# A nanobody against a rhodanese domain

A glutamate stood out on one helix of our target, its negative charge close to a patch of leucine and valine side chains. The target was a rhodanese domain-containing protein from an alga of the Closterium peracerosum-strigosum-littorale complex, and the binder was a nanobody. All the structures and binding effects I describe were computed, and none was observed in an experiment.

The target sequence: MASFATVPPSEAKTLLEASHTFLDVRTEEEFAKSHVAGAVNVAVMTGDPHKGASEKRSDFLDIVKSKFKPDTPLVVSCGAGRRAAVAATDLVEAGFTKVVSLEGGLKAWKGEGYALVE

The starting nanobody: QVQLQESGGGLVQAGGSLRLSCAASGTIFSDNPFGWYRQAPGKEREFVATITSNGGASYADSVKGRFTISRDNAKNTVYLQMNSLKPEDTAVYYCAVLLFSGGSRRYWGQGTQVTVSS

Predicted starting complex, target first:
């Protein structure tokens, strides 16, 4: 059965330095304000669920597949983890083989004092 | 089928040192990260250290500078050198591997007891 693990920020940082790419599934507006350096942004929802009505994007998987092969190692993240879990589930069901989710999202990443860029 | 067996735990006085070993059996791909976690009585299991296949390592703040994770890929063995031990390091220590197959999954050893007396 396809599944994914969550990883704490310190483990995620080590994976990113070695092999993984950061996939930020927040909105483009959120990403533009701050993000992990080198992260690739593909929004999984049409908007921030906390700011109004939001739906899962039907083109999410097509966009991710246009950027990454199924064996590309990915750390998937959002602000706090909920959208990342939705995205990671879709990715593993679609055949991505090396997917982890960032435990606690960018909130936890920032809480560890790790850098963000604009 | 993955199996992990920890060894090297025991009773040690504060300020002392121990080296834990984790022997992995079955097929372990060299690109799989390994880690050490610990669980003190009445507490949640917590992250201690992780190491990637290229030797990149990360540590929990509480052990940084005192503990060193290392790996010997030829022996499929991961080590945790624990120096300057404190009573608060008392816990069951678990080895873990993060396998990438249809997503990701963490596998755990049975644990080894470390007890640090004051």
């Amino acid at each position: 059965m396809a599944s994914f693990a969550t990883v704490p920020p310190s483990e995620a940082k080590t994976l990113l330095e070695a092999s993984h790419t950061f996939l930020d599934v927040r909105t483009e507006e959120e990403f533009a304000k701050s993000h992990v350096a080198g992260a690739v942004n593909v929004a999984v929802m049409t908007g921030d669920p906390h700011k109004g009505a939001s739906e899962k994007r039907s083109d999410f998987l097509d966009i991710v597949k246009s950027k990454f092969k199924p064996d590309t190692p990915l750390v998937v993240s959002c602000g706090a983890g909920r959208r990342a879990a939705v995205a990671a589930t879709d990715l593993v069901e679609a055949g991505f083989t090396k997917v982890v989710s960032l435990e606690g999202g960018l909130k936890a990443w920032k809480g560890e004092g790790y850098a963000l860029v604009e | 089928q993955v199996q992990l067996q920890e060894s090297g735990g025991g009773l040690v006085q504060a300020g002392g040192s121990l080296r834990l070993s984790c022997a992995a059996s079955g097929t372990i791909f060299s690109d799989n990260p390994f880690g050490w976690y610990r669980q003190a009585p009445g507490k949640e299991r917590e992250f201690v250290a992780t190491i990637t296949s290229n030797g990149g390592a990360s540590y929990a703040d509480s052990v940084k500078g005192r503990f060193t994770i290392s790996r010997d890929n030829a022996k499929n063995t991961v080590y945790l050198q624990m120096n300057s031990l404190k009573p608060e390091d008392t816990a069951v220590y678990y080895c873990a591997v993060l396998l990438f197959s249809g997503g990701s999954r963490r596998y755990w050893g049975q644990g080894t007891q470390v007890t640090v007396s004051s």

I number residues sequentially along each chain, without an antibody scheme. That glutamate, the target's Glu11, began with a hydrogen bond to binder Tyr37 and a salt bridge to binder Arg106. The nanobody's CDR1 and CDR2 loops lay along the same helix, while CDR3 reached the target's N-terminal segment and the stretch from Thr97 to Val100. A script chose the replacements, building each mutant on the running best. Every replacement I name is in the binder.

## The tip of CDR3

We began with G103F/S104Y. Gly103 made backbone hydrogen bonds with target Thr97 and Val99, and Ser104 bonded to the main chain of target Ser3, Ala5 and Val99. Under this variant, interaction with the target was predicted to be strongly disfavoured. The pose shifted: Phe103 lay against the target's Ala2 and Ser3, Tyr104 against its His20, Lys98 and Val100, and binder Tyr37 lost its bond to Glu11. The rings apparently found surface to cover at the expense of backbone pairing, though I could not separate their effects.

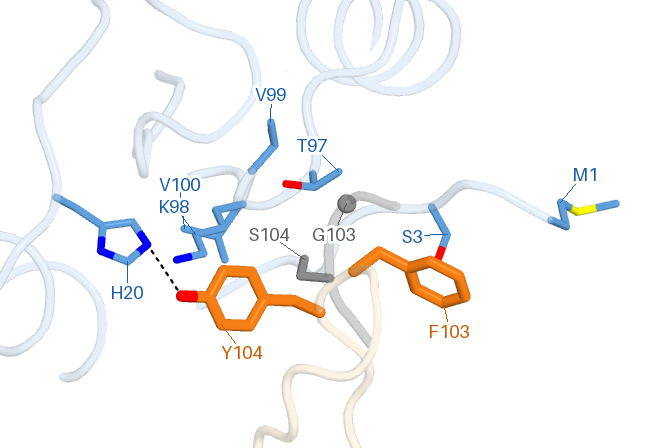
G103F/S104Y near target Ser3, His20 and Thr97 to Val100, with old side chains in gray, new ones in orange and target residues in blue. Throughout, dashed lines are the polar contacts of just the one model drawn; the text goes by what most predictions agree on, which may be fewer bonds.

Next came N54G/S104Y. Asn54, in CDR2, only grazed target Ala18, while Ser104 had the main-chain bonds we just saw. With this pair, the binder was expected to bind far less tightly. No reliable pose emerged, so there were no new contacts to read. Suspicion fell on the tyrosine shared with the first mutant, but it had not been tested alone.

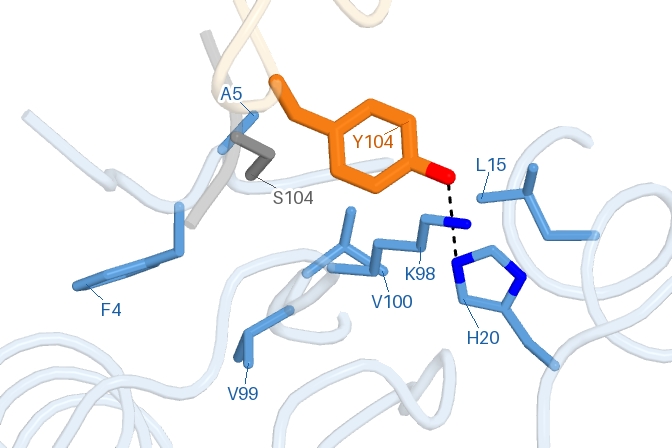
S104Y with target Phe4, Ala5, His20 and Lys98 to Val100.

S104F changed only that serine, the partner of target Ser3, Ala5 and Val99. The prediction was that it rendered the binder much less potent at binding than the running best. Again the complex could not be placed with confidence. Phenylalanine is bulky and has no hydroxyl, so it probably could neither fit the serine's space nor supply its side-chain bonding.

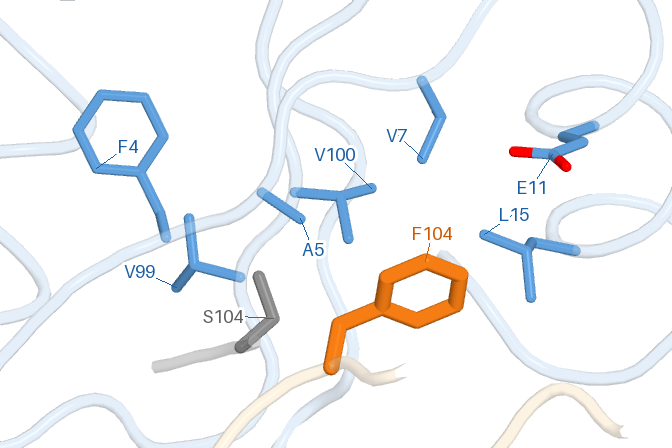
S104F with target Phe4, Ala5, Val7, Val99 and Val100.

G102V/S104R replaced the same serine along with Gly102, whose backbone bonded to that of target Ser3. Once these were made, the modelled binder gripped the target far more loosely. Its position was uncertain too. A branched valine restricts the backbone and an arginine needs room, so either might have upset the loop.

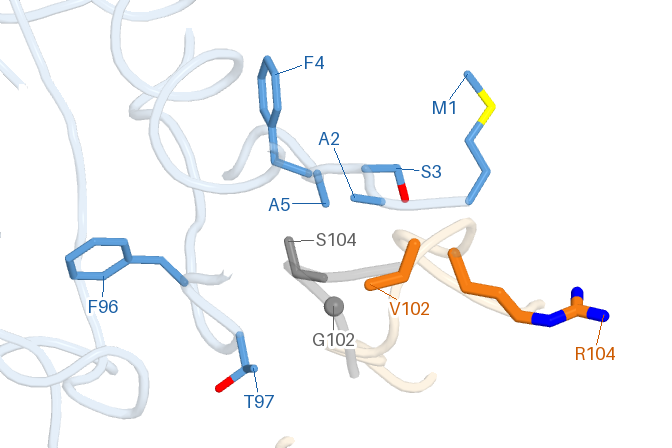
G102V/S104R laid onto the earlier design's pose, with target Met1 to Ala5, Phe96 and Thr97.

## The helix face and the neighbouring loop

T52A/G56K took us to CDR2, where Thr52 rested against target Thr14 and Ala18 and Gly56 just brushed Thr14. Incorporating the pair boosted predicted affinity, and this mutant became the running best. Ala52 touched the same residues only lightly, Lys56 reached toward the target's Thr14 and Glu17, and binder Asn54 settled against Ala18. A smaller residue may have let the loop sit closer, and a positive charge may have suited Glu17, but neither could claim the credit alone.

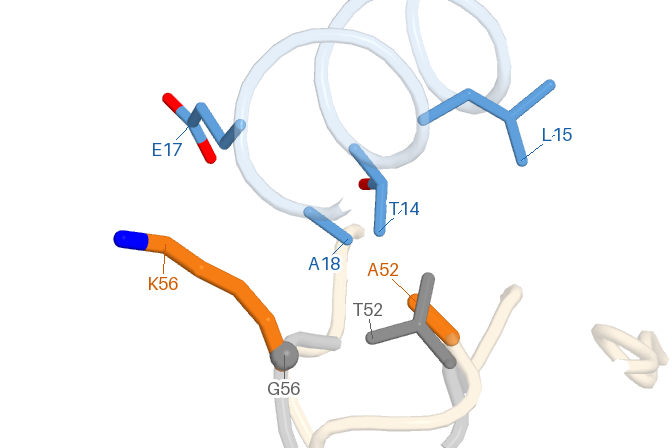
T52A/G56K with target Thr14, Leu15, Glu17 and Ala18.

Back in CDR3, G103R replaced the glycine that paired with target Thr97 and Val99. Under this variant, the computed interaction was disfavoured. Arg103 leaned on target Ser3, the glycine's bonds were gone, and binder Ser104 lost its own bonds to Ser3. New contact between binder Arg105 and target Met1 did not compensate. I inferred that the pairing needed a shape or a closeness that glycine allowed.

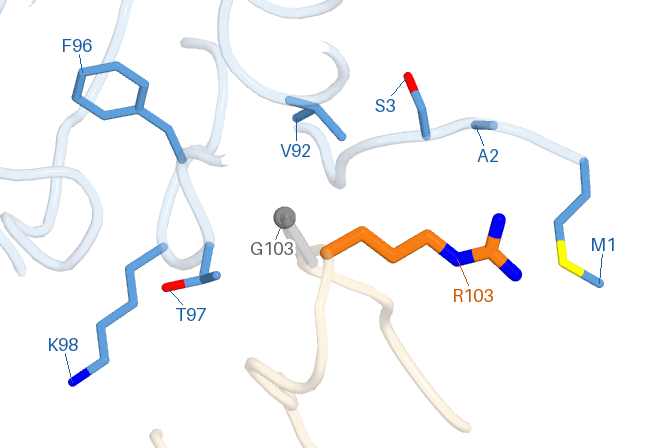
G103R with target Met1 to Ser3 and Phe96 to Lys98.

T50G/G103D changed that glycine again, together with Thr50, a CDR2 residue lying against target Glu11. With both, the binder was expected to bind much less tightly. Gly50 kept no stable contact, and Asp103 merely skimmed target Ser3 and Thr97. Binder Ser58 also lost its bond to the backbone of target Ser10. The mutant seemed to have weakened both the helix contact and the loop pairing.

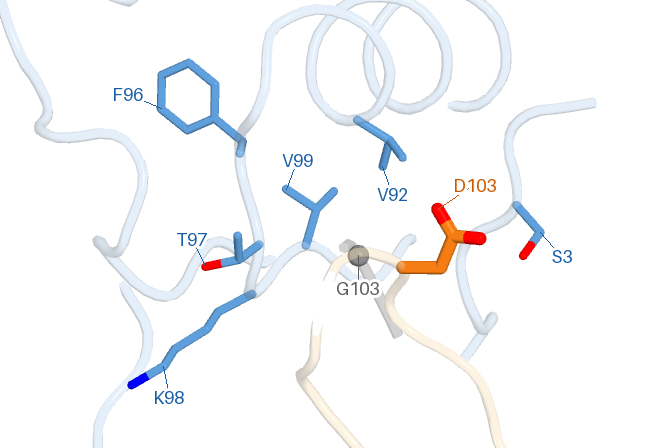
G103D with target Ser3, Val92 and Phe96 to Val99.

L98S/S101L altered CDR3 residues with only faint contacts: Leu98 with target Ala5, Val7, Glu11, Leu15 and Val100, and Ser101 with target Thr97. In the model, this rendered the binder far less potent at binding than the running best. No trustworthy pose was found. A polar serine may have been ill suited to that largely nonpolar patch, or the new leucine may have disturbed the loop.

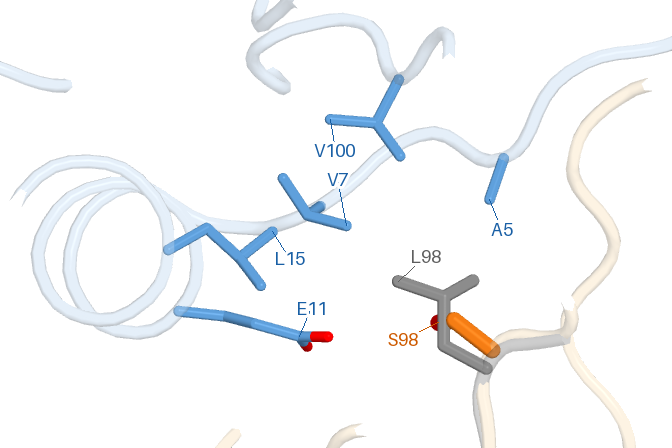
L98S with target Ala5, Val7, Glu11, Leu15 and Val100.

P33L changed the CDR1 proline that sat against target Leu15. Once it was made, the binder was predicted to grip more tightly, and I carried it forward with T52A/G56K. Leu33 spanned the target's Glu11, Thr14 and Leu15. Binder Asp31 gained a salt bridge to target Lys98, and binder Phe47 and Phe100 came against Glu11 and Leu15 respectively. Some hydrogen bonds were lost, but so was an unfavourable approach of binder Asp61 to target Glu112. The longer nonpolar side chain probably filled the space over the helix more fully.

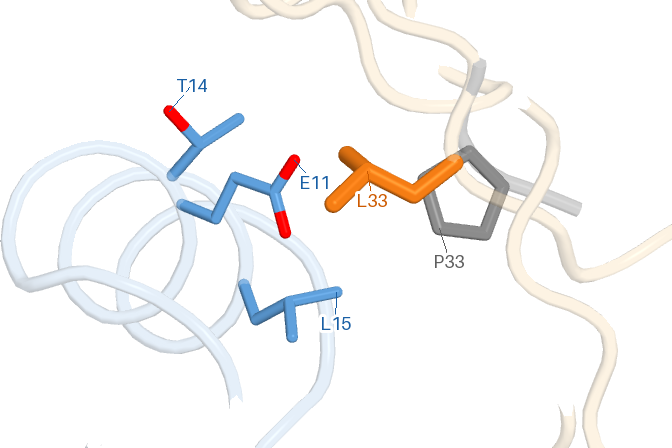
P33L with target Glu11, Thr14 and Leu15.

L33I then swapped that leucine, with its reach across Glu11, Thr14 and Leu15, for its isomer. Incorporating it reduced predicted affinity. Ile33 touched the same target residues, although binder Phe47 came away from Glu11. The contacts explained little here; isoleucine branches nearer the backbone and perhaps fitted the helix less well.

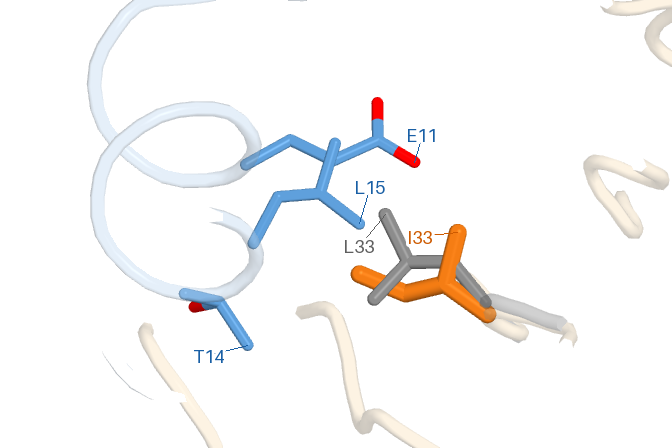
L33I with target Glu11, Thr14 and Leu15.

## CDR3 along the target's strands

S104N returned to the serine, which at this stage bonded to the main chain of target Ser3, Ala5 and Val99. Under this variant, interaction was predicted to be heavily disfavoured. Asn104 kept a bond to Val99 but only rested against Ala5, and binder Ser101 lost a backbone bond it had been making with target Thr97. Polarity was evidently not enough, and the site seemed to need serine's short reach.

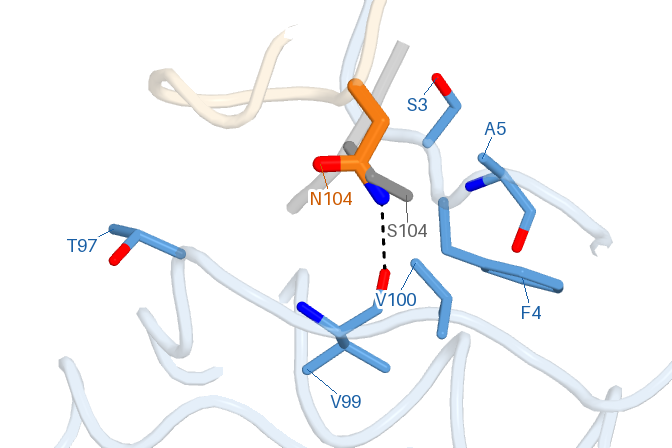
S104N with target Ser3 to Ala5, Thr97, Val99 and Val100.

K56D/S104V replaced that serine and also Lys56, which by now lay against target Glu17. With these changes, the binder was expected to bind far less tightly. Asp56 put a negative charge beside Glu17. Val104 still bonded to Ser3 through its backbone and touched target Phe4, Ala5, Lys98 and Val99, but had no hydroxyl to bond with Ala5 or Val99. Repulsion and lost hydrogen bonds were both plausible causes.

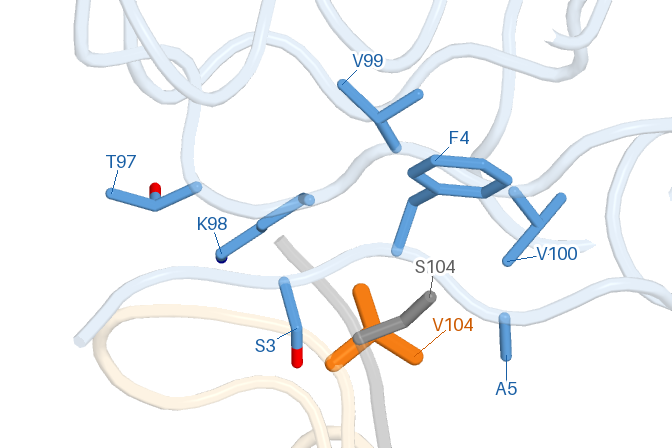
S104V with target Ser3 to Ala5 and Thr97 to Val100.

G103D now appeared by itself, at the glycine bonded to target Thr97 and Val99. It was computed to render the binder much less potent at binding than the running best. Asp103 turned to the target's Ala2 and Ser3, bonding to the latter's backbone, while binder Ser101 and Gly102 lost their backbone bonds. So the aspartate could do harm without T50G, probably by pulling the loop out of alignment.

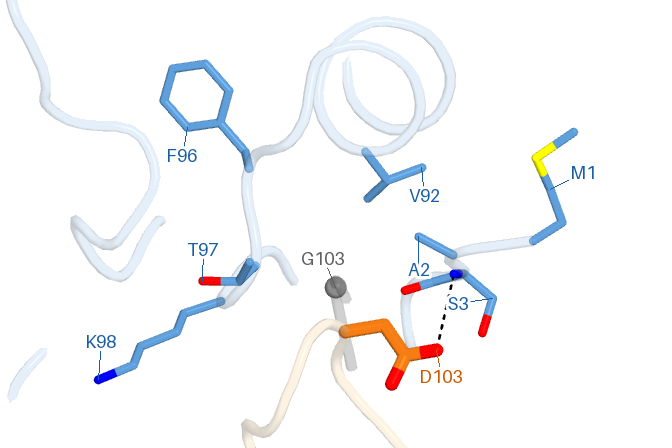
G103D with target Met1 to Ser3 and Phe96 to Lys98.

L98V shortened the leucine that lightly touched target Ala5, Val7, Leu15 and Val100. Once it was made, the modelled binder gripped more tightly, and this became the running best. Val98 itself only brushed Ala5 and Val100. Nearby, binder Ser104 regained backbone bonds to target Ser3 and Ala5, although Ser101 gave up its bond to Thr97. A smaller residue that was still nonpolar may have let the loop settle against the target.

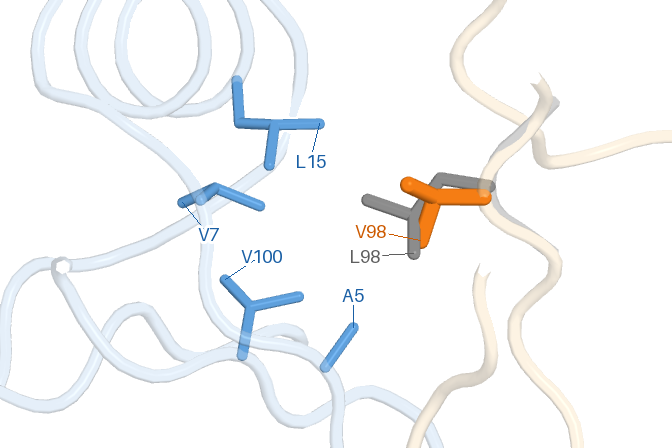
L98V with target Ala5, Val7, Leu15 and Val100.

G103Y put an aromatic ring on the glycine paired with target Thr97 and Val99. Incorporating it lowered computed affinity. Tyr103 hardly reached target Ser3 and Thr97, binder Gly102 and Ser104 lost backbone pairing with Ser3, and binder Phe100 left target Leu15. The disturbance again seemed to spread along the loop.

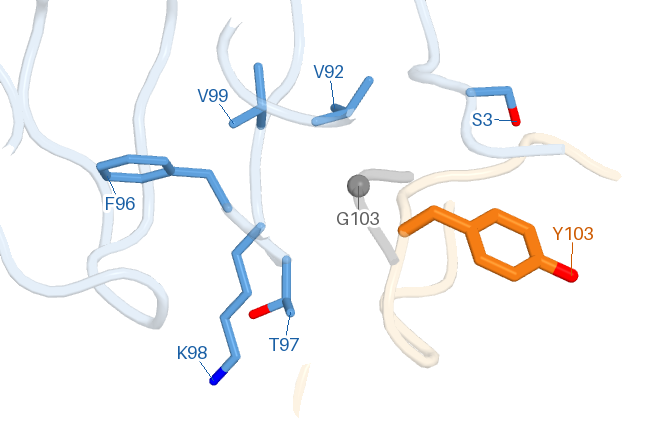
G103Y with target Ser3, Val92 and Phe96 to Val99.

G102L/S104G changed both neighbours of that glycine. Gly102 bonded to target Ser3, and Ser104 to the main chain of Ser3, Phe4, Ala5 and Val99. Under this variant, the predicted interaction was strongly disfavoured. Leu102 made only glancing contact, Gly104 kept just a backbone bond to Ala5, and Gly103 lost its bond to Val99. Either the added bulk or the missing hydroxyl could have been responsible.

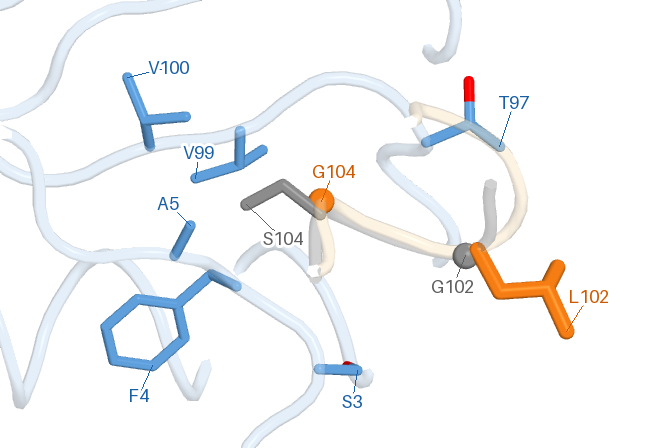
G102L/S104G with target Ser3 to Ala5, Thr97, Val99 and Val100.

## CDR2 and CDR3 on either side of the site

S58D/G102T replaced a CDR2 serine hydrogen-bonded to target Thr14 and the glycine bonded to target Ser3. With this pair, the binder was expected to bind much less tightly. Asp58 formed a salt bridge with target Lys13, but Thr102 held no lasting contact, and binder Gly103 and Ser104 both lost hydrogen bonds. Whatever the salt bridge offered, it apparently could not pay for the loosened loop.

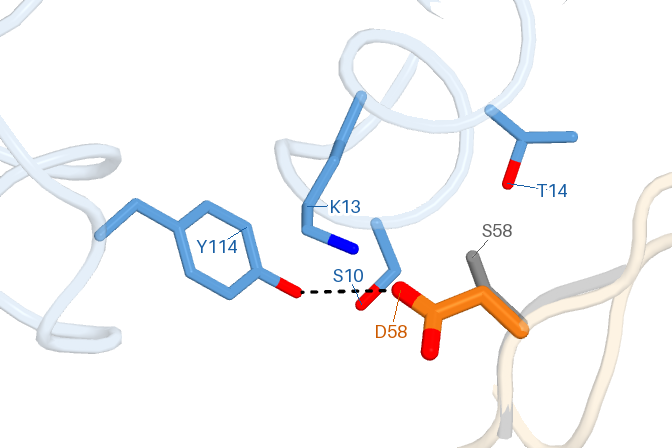
S58D with target Ser10, Lys13, Thr14 and Tyr114.

T50H enlarged the CDR2 threonine that lay against target Glu11 and Thr14. By prediction, it rendered the binder far less potent at binding than the running best. Yet His50 kept both contacts and added target Ser10, and other contacts appeared elsewhere. The contacts did not account for this result, though the ring may have been awkward to bury against the helix.

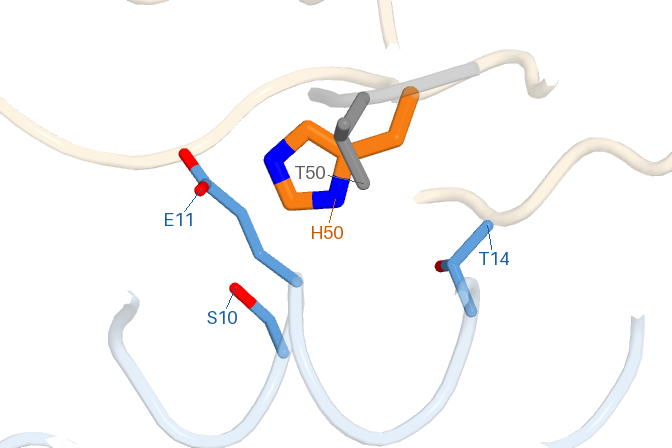
T50H with target Ser10, Glu11 and Thr14.

G103A added only a methyl group to the glycine bonded to target Thr97 and Val99. Once it was made, the binder was predicted to grip far more loosely. Ala103 rested on target Ser3 without the glycine's bonds, and binder Gly102 and Ser104 lost their bonds to Ser3. Since alanine cost more than arginine or tyrosine had, size was a poor explanation. More likely, the loop needed a backbone geometry that only glycine readily allowed.

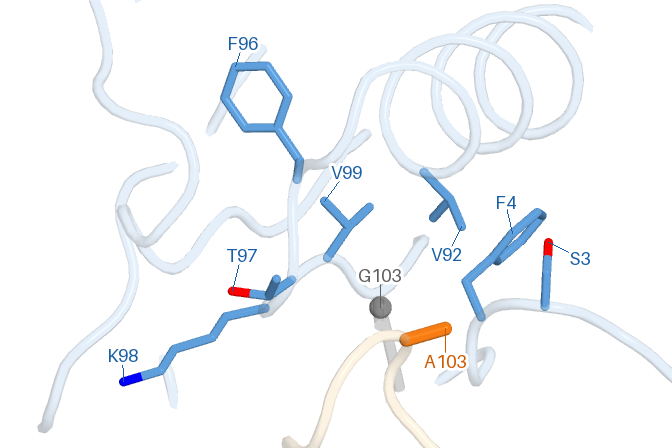
G103A with target Ser3, Phe4 and Phe96 to Val99.

## What this surface asked of a binder

The best design overall carried P33L/T52A/G56K/L98V. It was predicted to bind far better than the starting nanobody, and its interface was modelled with confidence.

Its sequence: QVQLQESGGGLVQAGGSLRLSCAASGTIFSDNLFGWYRQAPGKEREFVATIASNGKASYADSVKGRFTISRDNAKNTVYLQMNSLKPEDTAVYYCAVVLFSGGSRRYWGQGTQVTVSS

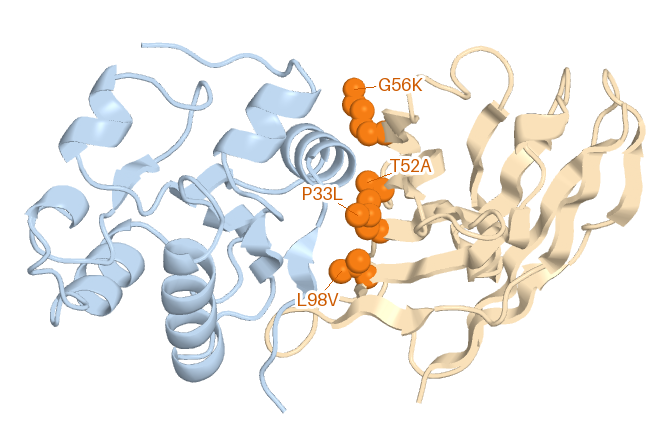
The whole final complex, with the target in pale blue, the binder in pale orange and the side chains that differ from the start as orange spheres.

The predictions favoured a compact Gly102, Gly103 and Ser104 in the binder, bonding to the target's main chain from Ser3 to Ala5 and at Thr97 and Val99. Position 103 called for glycine and position 104 for serine's small hydroxyl. The case for Gly102 was weaker, because it was never replaced alone. Nearby, a small nonpolar valine was preferred at binder position 98, while binder Phe100 covered the target's Leu15, His20, Lys98 and Val100.

Along the helix, the predictions favoured leucine over proline or isoleucine at binder position 33, threonine at 50, and Ala52 with Lys56 as a pair. Binder Tyr37 and Arg106 held target Glu11, and binder Asp31 met target Lys98, though none of those binder residues was varied.

The predictions argued against any side chain at binder position 103, a larger one at 104 and histidine at 50. Less certainly, they argued against serine at 98 and an acid facing target Glu17. Above all, they favoured keeping the backbone pairing of CDR3 intact, since no mutant that traded it for side-chain contact came out ahead.